The target is a RidA family protein from Pseudomonadota.

Target sequence: MVTVTPVHPKEPLPEYNMPFLPAVTTEGGKIVWVAGVGPIPIYHKHPHVPAEEAEWMSGGFRAQFDKTMANIQEVLAAAGGNLRSVVKMTVYLTDMSLQNELNQGIFDYFGRENPPPRTLVGCALSHESMLIEIDVTAVV

Starting minibinder sequence: LEEHFDALKEEFGLSDDAEVIAVARGDESEGRYFILFRDDDKDARVFVDADYDEDDNELTVEDAYTIN

Modelled complex:
Amino acid sequence: MVTVTPVHPKEPLPEYNMPFLPAVTTEGGKIVWVAGVGPIPIYHKHPHVPAEEAEWMSGGFRAQFDKTMANIQEVLAAAGGNLRSVVKMTVYLTDMSLQNELNQGIFDYFGRENPPPRTLVGCALSHESMLIEIDVTAVV
Amino acid sequence: LEEHFDALKEEFGLSDDAEVIAVARGDESEGRYFILFRDDDKDARVFVDADYDEDDNELTVEDAYTIN
């Protein structure tokens, strides 16, 4: 049995609309260490085929975010979990002006009550059209 | 695929007019789809992880859960 408990140093106010918990504790289960995941399929050819690469990156930020979530879910399902199993994420974003769109995506997939603890970093990624990559840790 | 959305809404207790706000594919060779519904009337979202057999037009739910 896995127990995940939110940790708040102070009582949160509803008007803060925080897109992440400060922390969680976990007891039991096994830890799933997931490699960084973006819109690129979990398995793909190396070196990349340009036409396939263009398709993976298509559709703008929300499309890349949804593909990223699908890829993460696929890995977690193989480990016996799902997106609710996520206890920490690090989000890499190429353009910080996308932060509000990111936050809406997080709320859509994780809800507003207990969104996972999150680190957000701005950086360049492995492809100039890639907007997002996410590193998750889960407990199943 | 889309012809199954009304049945999924019924299965998971969603309103008829619940919106599909995401559809994403996993591995194309396996027919894996991830569908996110939003129901403003019930203030609820449901995530569905499904396998779709295009040849038989059959959808099998592998996992689903409500998002608060």

Every structure and outcome described here is a computer prediction, and none has been measured at the bench.

## Candidate 1: A22V, R25T, G26D

With A22V and R25T in the binder's first strand and G26D in the following loop, this candidate is predicted to bind worse than the starting design, our initial template. The original residues only graze the target: A22 near R62, D66 and Y109, R25 near A70, and G26 near E74. The mutant cannot be placed reliably, which such light contacts hardly explain, though D26 might repel the target's E74.

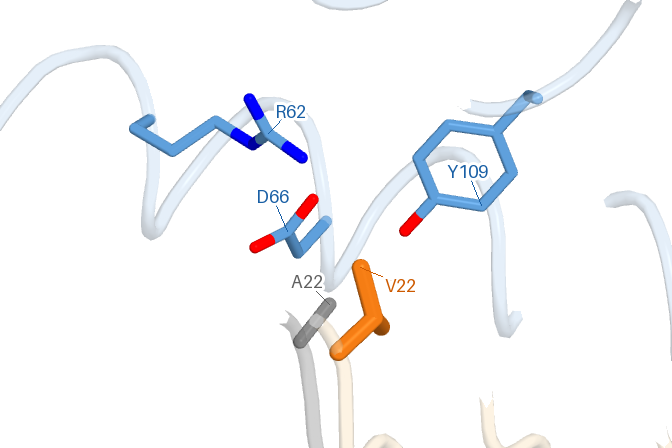
A22V beside target R62, D66 and Y109, with the old side chain gray, the new one orange and the target's residues blue. Each close-up shows one of several predicted models, with close polar atoms joined by dashes; a bond that most other predictions lack is treated as absent in the text.

## Candidate 2: E30S, R32L

Pairing E30S in the loop with R32L in strand 2 gives a candidate predicted to bind worse. Binder E30 sits close to the target's like-charged E74, and R32 just brushes target A77. Removing a repulsion sounds helpful, yet no dependable binding mode emerges, and the old contacts don't show why.

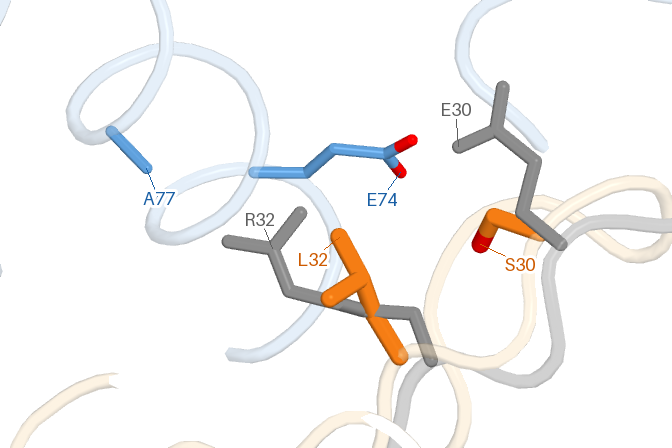
R32L and E30S near target E74 and A77.

## Candidate 3: F34D, Y65F

Predicted binding worsens with F34D in strand 2 and Y65F in strand 4. In the template, F34 lies against the target's helical A70, Q73 and E74, while Y65 rests on target N82 and R84. The mutant's position is uncertain. Y65F removes only a hydroxyl, so the likelier culprit is F34D, which trades a broad nonpolar ring for a negative charge beside target E74.

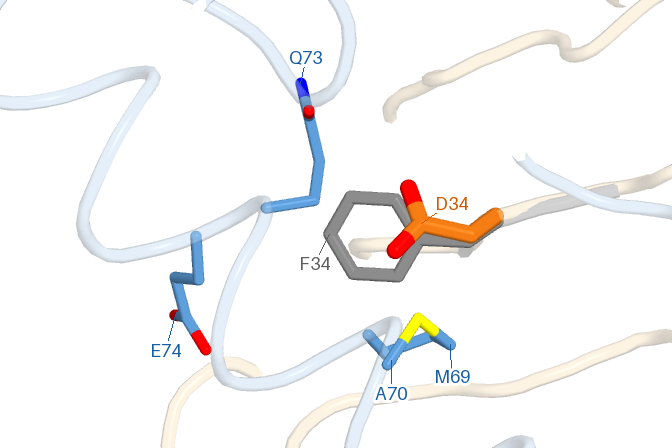
F34D, laid onto the earlier design's pose, with target M69, A70, Q73 and E74.

## Candidate 4: G26A, D27S

The loop mutations G26A and D27S are predicted to make the design bind better. Both original residues merely skim the target's E74. Now A26 nestles against it, and S27 touches target P41, hydrogen-bonds to N71 and the backbone of I42, and uses its own backbone to bond with E74.

A small, neutral hydroxyl plausibly suits this acidic spot better than a carboxylate, and alanine may steady the loop, though their contributions can't be separated. This candidate becomes the template.

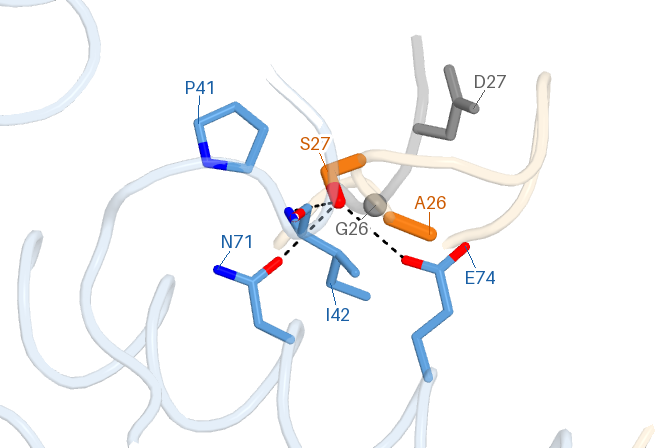
D27S and G26A with target P41, I42, N71 and E74.

## Candidate 5: A26D, S27G

Changing the same positions to A26D and S27G yields a design predicted to bind far worse, with no trustworthy placement. Glycine lacks the hydroxyl that S27 offers the target around I42 and N71. Aspartate puts a negative charge where A26 meets target E74. Either could unseat the loop.

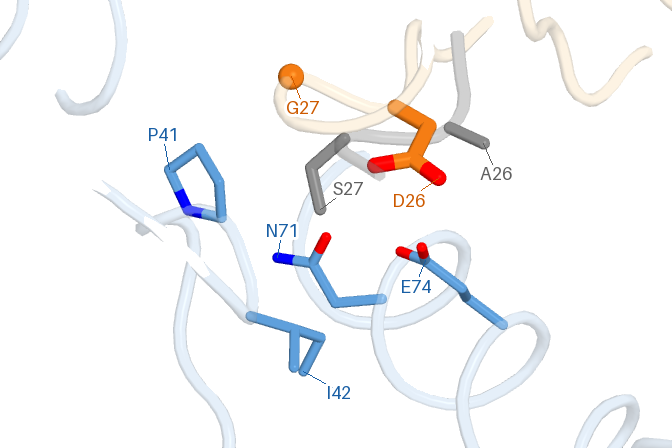
S27G and A26D with target P41, I42, N71 and E74.

## Candidate 6: I21E, A26G

This candidate combines I21E in strand 1 with A26G in the loop and is predicted to bind much worse. I21 normally leans on the target's D108, and A26 on its E74, but the mutant has no clear docking position. Glutamate probably repels D108, while glycine gives up a methyl contact and loosens the loop.

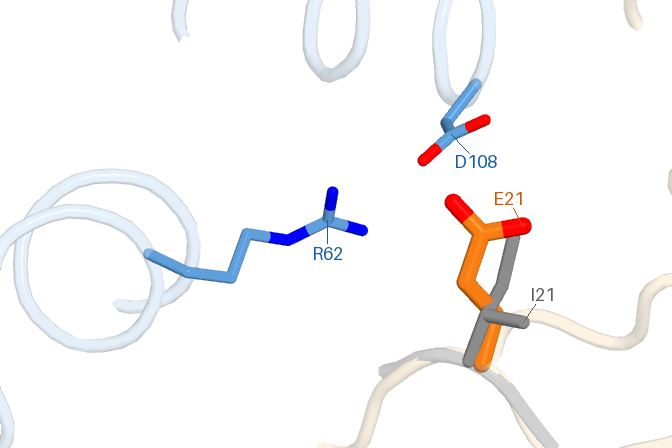
I21E, laid onto the earlier design's pose, near target R62 and D108.

## Candidate 7: R45Q, F47Q

Two glutamines in strand 3, R45Q and F47Q, are predicted to bind worse than the residues they replace. R45's salt bridge to target D108 gives way to a hydrogen bond with that residue's backbone, and binder R38 picks up a salt bridge there instead. F47 covers target Q73, L83 and Y109, whereas Q47 only hydrogen-bonds to Q73.

Binder S27 and D49 also lose their bonds to target I42 and Q73, respectively. The new polar contacts seem a poor exchange for a ring over a largely hydrophobic patch.

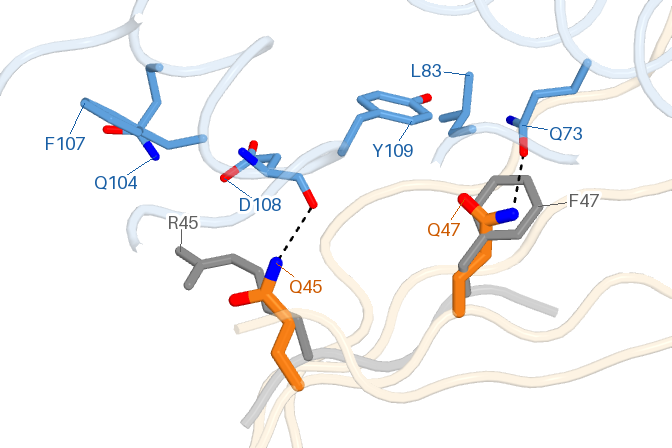
F47Q and R45Q with target Q73, L83, D108 and Y109.

## Candidate 8: A22P, A26L, F34H

Together, A22P, A26L and F34H are predicted to bind far worse, and the complex becomes too uncertain to read. Each has a possible cost. A22 makes little contact, but proline can disrupt its strand. Leucine may crowd target E74, where A26 fits, and histidine is smaller and more polar than F34 against target A70, Q73 and E74.

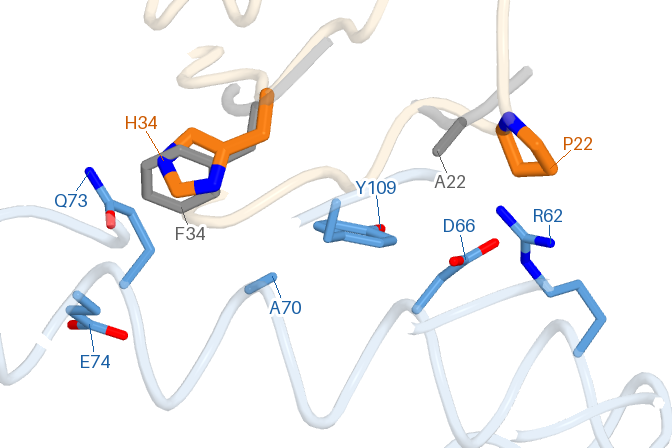
F34H and A22P with target R62, D66, A70, Q73, E74 and Y109.

## Candidate 9: A24G, F34M, L36V

A24G in strand 1, with F34M and L36V in strand 2, leaves the design predicted to bind worse. Position 24 stays at the fringe of target D66 and A70. M34 keeps F34's contacts with target A70 and Q73 and reaches M69, L83 and Y109, but leaves E74. V36 retains L36's contact with target Y109 and loses D108.

Binder S27 also drops its bonds to target I42 and E74. Reshaping the strands may shift the loop enough to outweigh the methionine's extra reach.

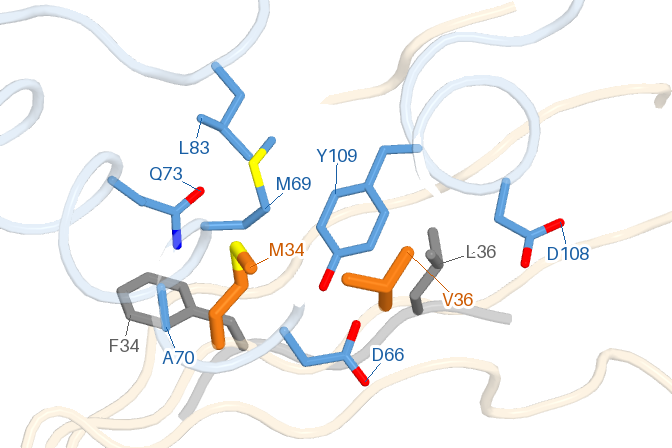
F34M and L36V with target M69, A70, Q73, L83, D108 and Y109.

## Candidate 10: E28V, R45G

With E28V in the loop and R45G in strand 3, the design is predicted to bind far better. E28 hydrogen-bonds to the backbone of target I42 and Y43, but also holds a negative charge against E74. V28 gives up those bonds while still touching all three residues and keeping its backbone bond to E74. Valine plausibly suits the nonpolar I42 and Y43 and relieves the repulsion.

G45 makes no lasting contact, so R45's salt bridge to target D108 is evidently dispensable here. In strand 4, binder Y65 gains contact with target L83 and a bond to the Y109 backbone, while I67 shifts from target F110 to D108. Either mutation could drive the gain, and both enter the template.

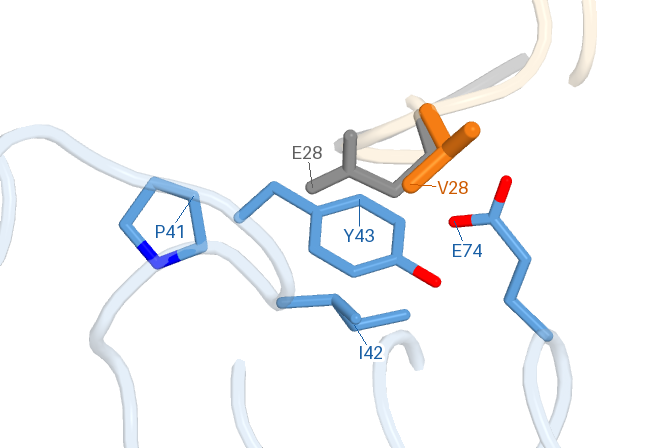
E28V with target P41, I42, Y43 and E74.

## Candidate 11: S27D, V28E, E58T

Restoring the original loop acids through S27D and V28E, alongside E58T in strand 4, is predicted to make binding much worse. D27 loses the serine's hydrogen bonds and only grazes target E74. E28 leaves target I42 and Y43 and ends up near the like-charged E55, while binder S29 loses its bonds to E74.

Position 58 stays out of contact throughout, so the likely lesson is that this acidic surface resists an acidic loop.

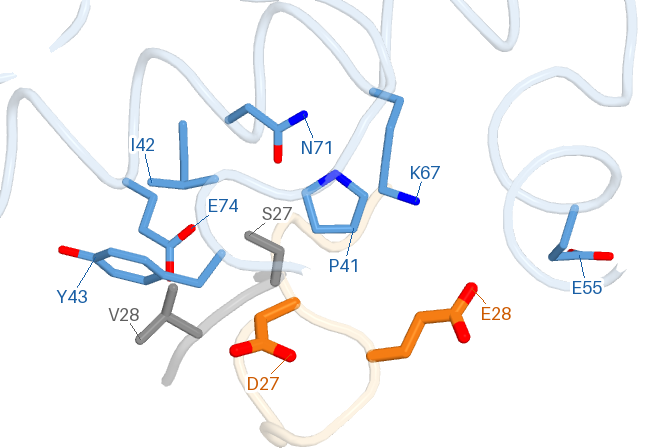
S27D and V28E with target P41, I42, Y43, E55, N71 and E74.

## Candidate 12: S29T, E30P

Further along the loop, S29T and E30P are predicted to bind about as well as the template. Threonine preserves serine's side-chain and backbone hydrogen bonds to target E74, and position 30 has no steady contact as either glutamate or proline. The template stays as it is.

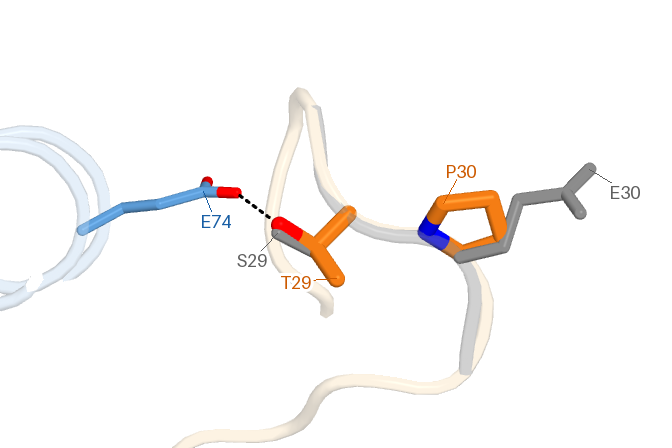
S29T and E30P near target E74.

## Candidate 13: I21V, A22V

The strand 1 mutations I21V and A22V give a candidate predicted to bind worse. I21 rests on target D108, which the shorter valine scarcely reaches. V22 keeps the alanine's contact with target D66 and adds Y109, while binder I67 slips from target D108 to F110. Thinner coverage of D108 may cost more than the added contacts return.

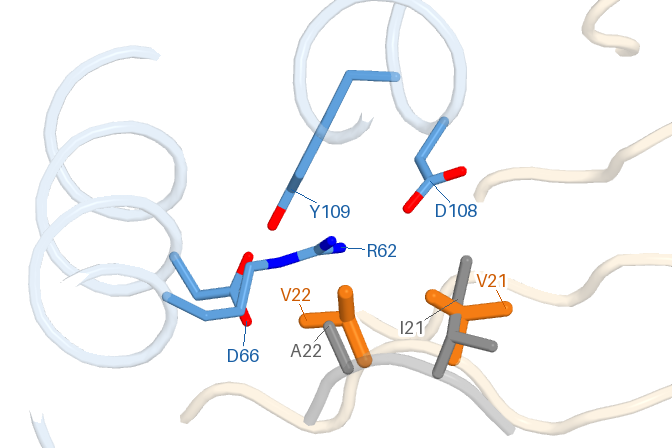
A22V and I21V with target R62, D66, D108 and Y109.

## Candidate 14: S29T, D51V

Predicted binding is essentially unchanged by S29T in the loop and D51V in strand 3. T29 again reproduces the serine's bonds to target E74, and neither residue at position 51 engages the target. Neither mutation is carried forward from this candidate.

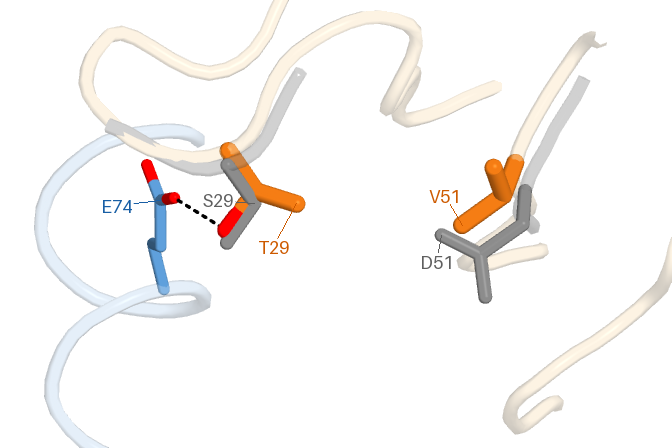
S29T and D51V, with target E74.

## Candidate 15: A24V, S29V, D51V

Three valines, A24V, S29V and D51V, are predicted to make the design bind better. A24 hardly reaches target D66 and A70, but V24 settles against both and against K67. V29 loses the serine's side-chain bond to target E74 while keeping the backbone one, and V51 remains out of contact.

Filling the gap at position 24 with a strand-friendly side chain is a plausible explanation, although that mutation is never tested alone. All three join the template.

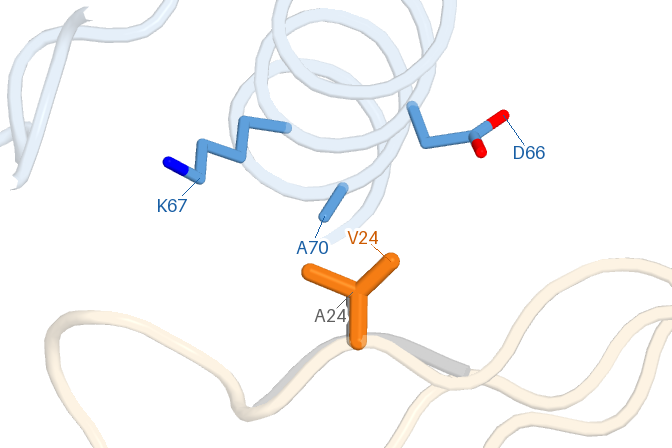
A24V with target D66, K67 and A70.

## Candidate 16: S27R, F47I

A candidate carrying S27R and F47I is predicted to bind worse. R27 still touches target P41 and bonds to N71, and it reaches K67 and the P39 backbone, but the serine's bonds to I42 and E74 are gone. I47 keeps only target Y109, giving up Q73 and L83.

Binder R32 gains a salt bridge to target E74, while binder D49 and Y65 lose their bonds to target Q73 and Y109. As with glutamine, a smaller residue at 47 seems to leave its patch underfilled, though the arginine may share the blame.

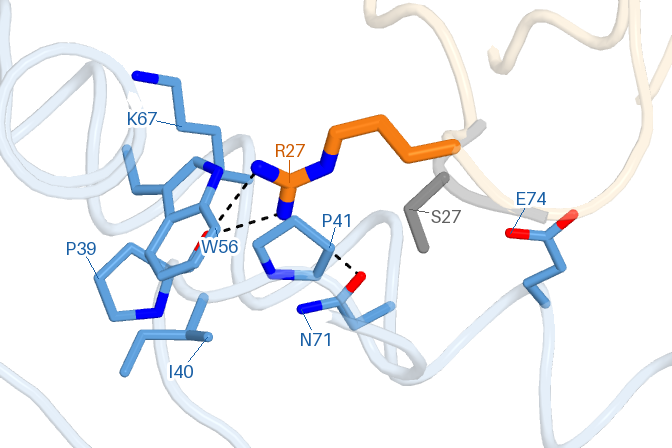
S27R with target P39, P41, K67, N71 and E74.

## Candidate 17: V28L, L36D

V28L and L36D together are predicted to bind far worse, leaving no credible arrangement of the complex. Leucine may fit less neatly than V28 against target I42, Y43 and E74. The more obvious suspect is L36D, which replaces a hydrophobic contact on target D108 and Y109 with a charge likely to repel D108.

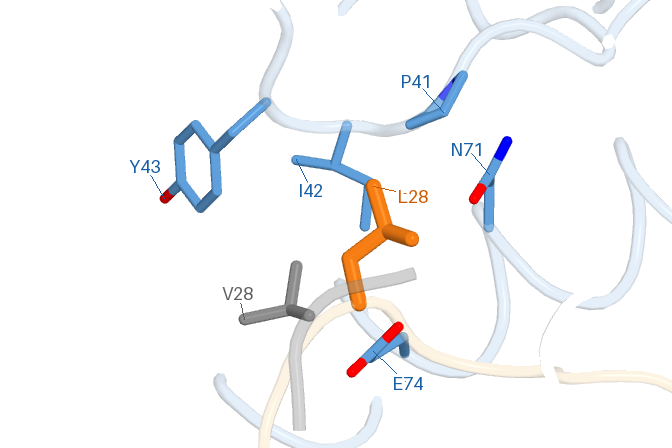
V28L, laid onto the earlier design's pose, with target P41, I42, Y43, N71 and E74.

## Candidate 18: S27P, F34W, D63N

The combination of S27P, F34W and D63N is predicted to bind much worse, and its placement is unresolved. Proline has neither the hydroxyl nor the backbone NH that serine can offer target I42, N71 and E74. Tryptophan may be too bulky for F34's seat on the target helix. D63N, in strand 4, looks milder, since asparagine could still hydrogen-bond to target N82.

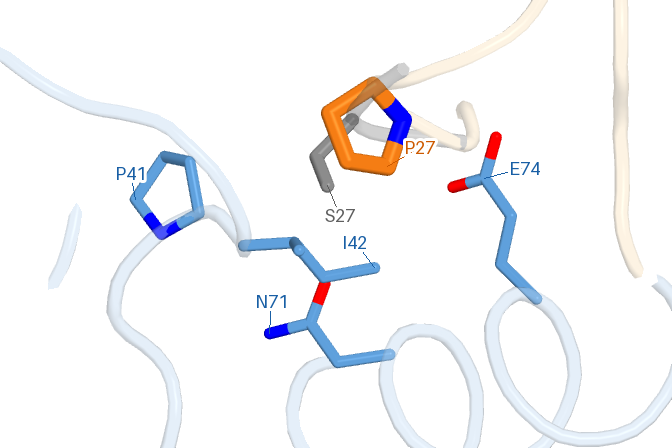
S27P, laid onto the earlier design's pose, with target P41, I42, N71 and E74.

## Candidate 19: A22T, F34E

With A22T and F34E, the design is predicted to bind far worse and finds no convincing position on the target. A22 only skims target D66 and Y109, so its contacts explain little. F34E removes the ring from target A70, Q73 and E74 and probably brings the same repulsion suspected for F34D.

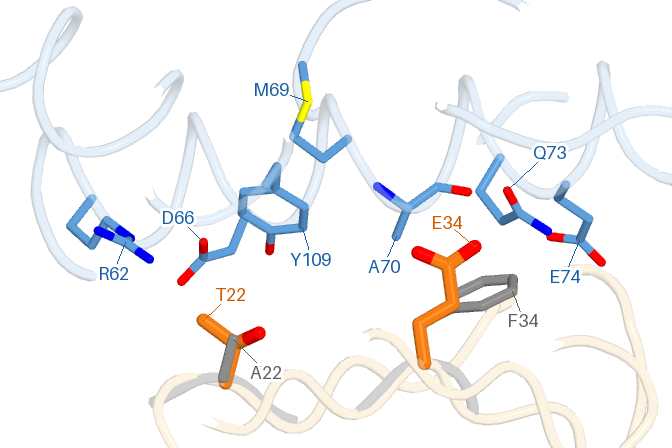
F34E and A22T, laid onto the earlier design's pose, with target D66, A70, Q73, E74 and Y109.

## What the predictions favor

The best design overall is candidate 15, which carries A24V, G26A, D27S, E28V, S29V, R45G and D51V. It is predicted to bind far better than the starting design, and its interface is modelled with confidence.

Final sequence: LEEHFDALKEEFGLSDDAEVIAVVRASVVEGRYFILFRDDDKDAGVFVDAVYDEDDNELTVEDAYTIN

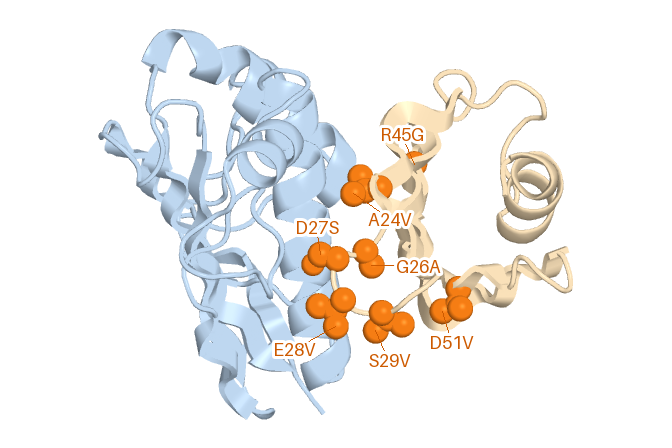
The whole final complex, with the target pale blue, the binder pale orange and side chains that differ from the start as orange spheres.

Against this target, the predictions favor a sheet of well-fitted hydrophobic side chains. Binder F34 covers target A70, Q73 and E74, and F47 covers Q73, L83 and Y109. Every candidate replacing either ring is predicted to bind worse, though always with other mutations present. Binder I21, L36 and I67 surround target D108, the latter two also touching Y109, while V24 meets D66, K67 and A70.

In the binder's loop, the predictions favor small, uncharged residues: alanine at 26, serine at 27 to bond with target I42 and N71, and valine at 28 against I42 and Y43. Backbone bonds from positions 27 to 29 hold target E74. Polar contacts complete the interface, with binder D49 bonding to target Q73, D63 to N82, Y65 to the Y109 backbone and N68 to the R112 backbone.

Above all, the predictions argue against acidic side chains facing target E74 or D108, at binder positions 21, 26 to 28, 34 and 36. They also discourage shrinking the main hydrophobic residues or putting glycine, proline or arginine at 27.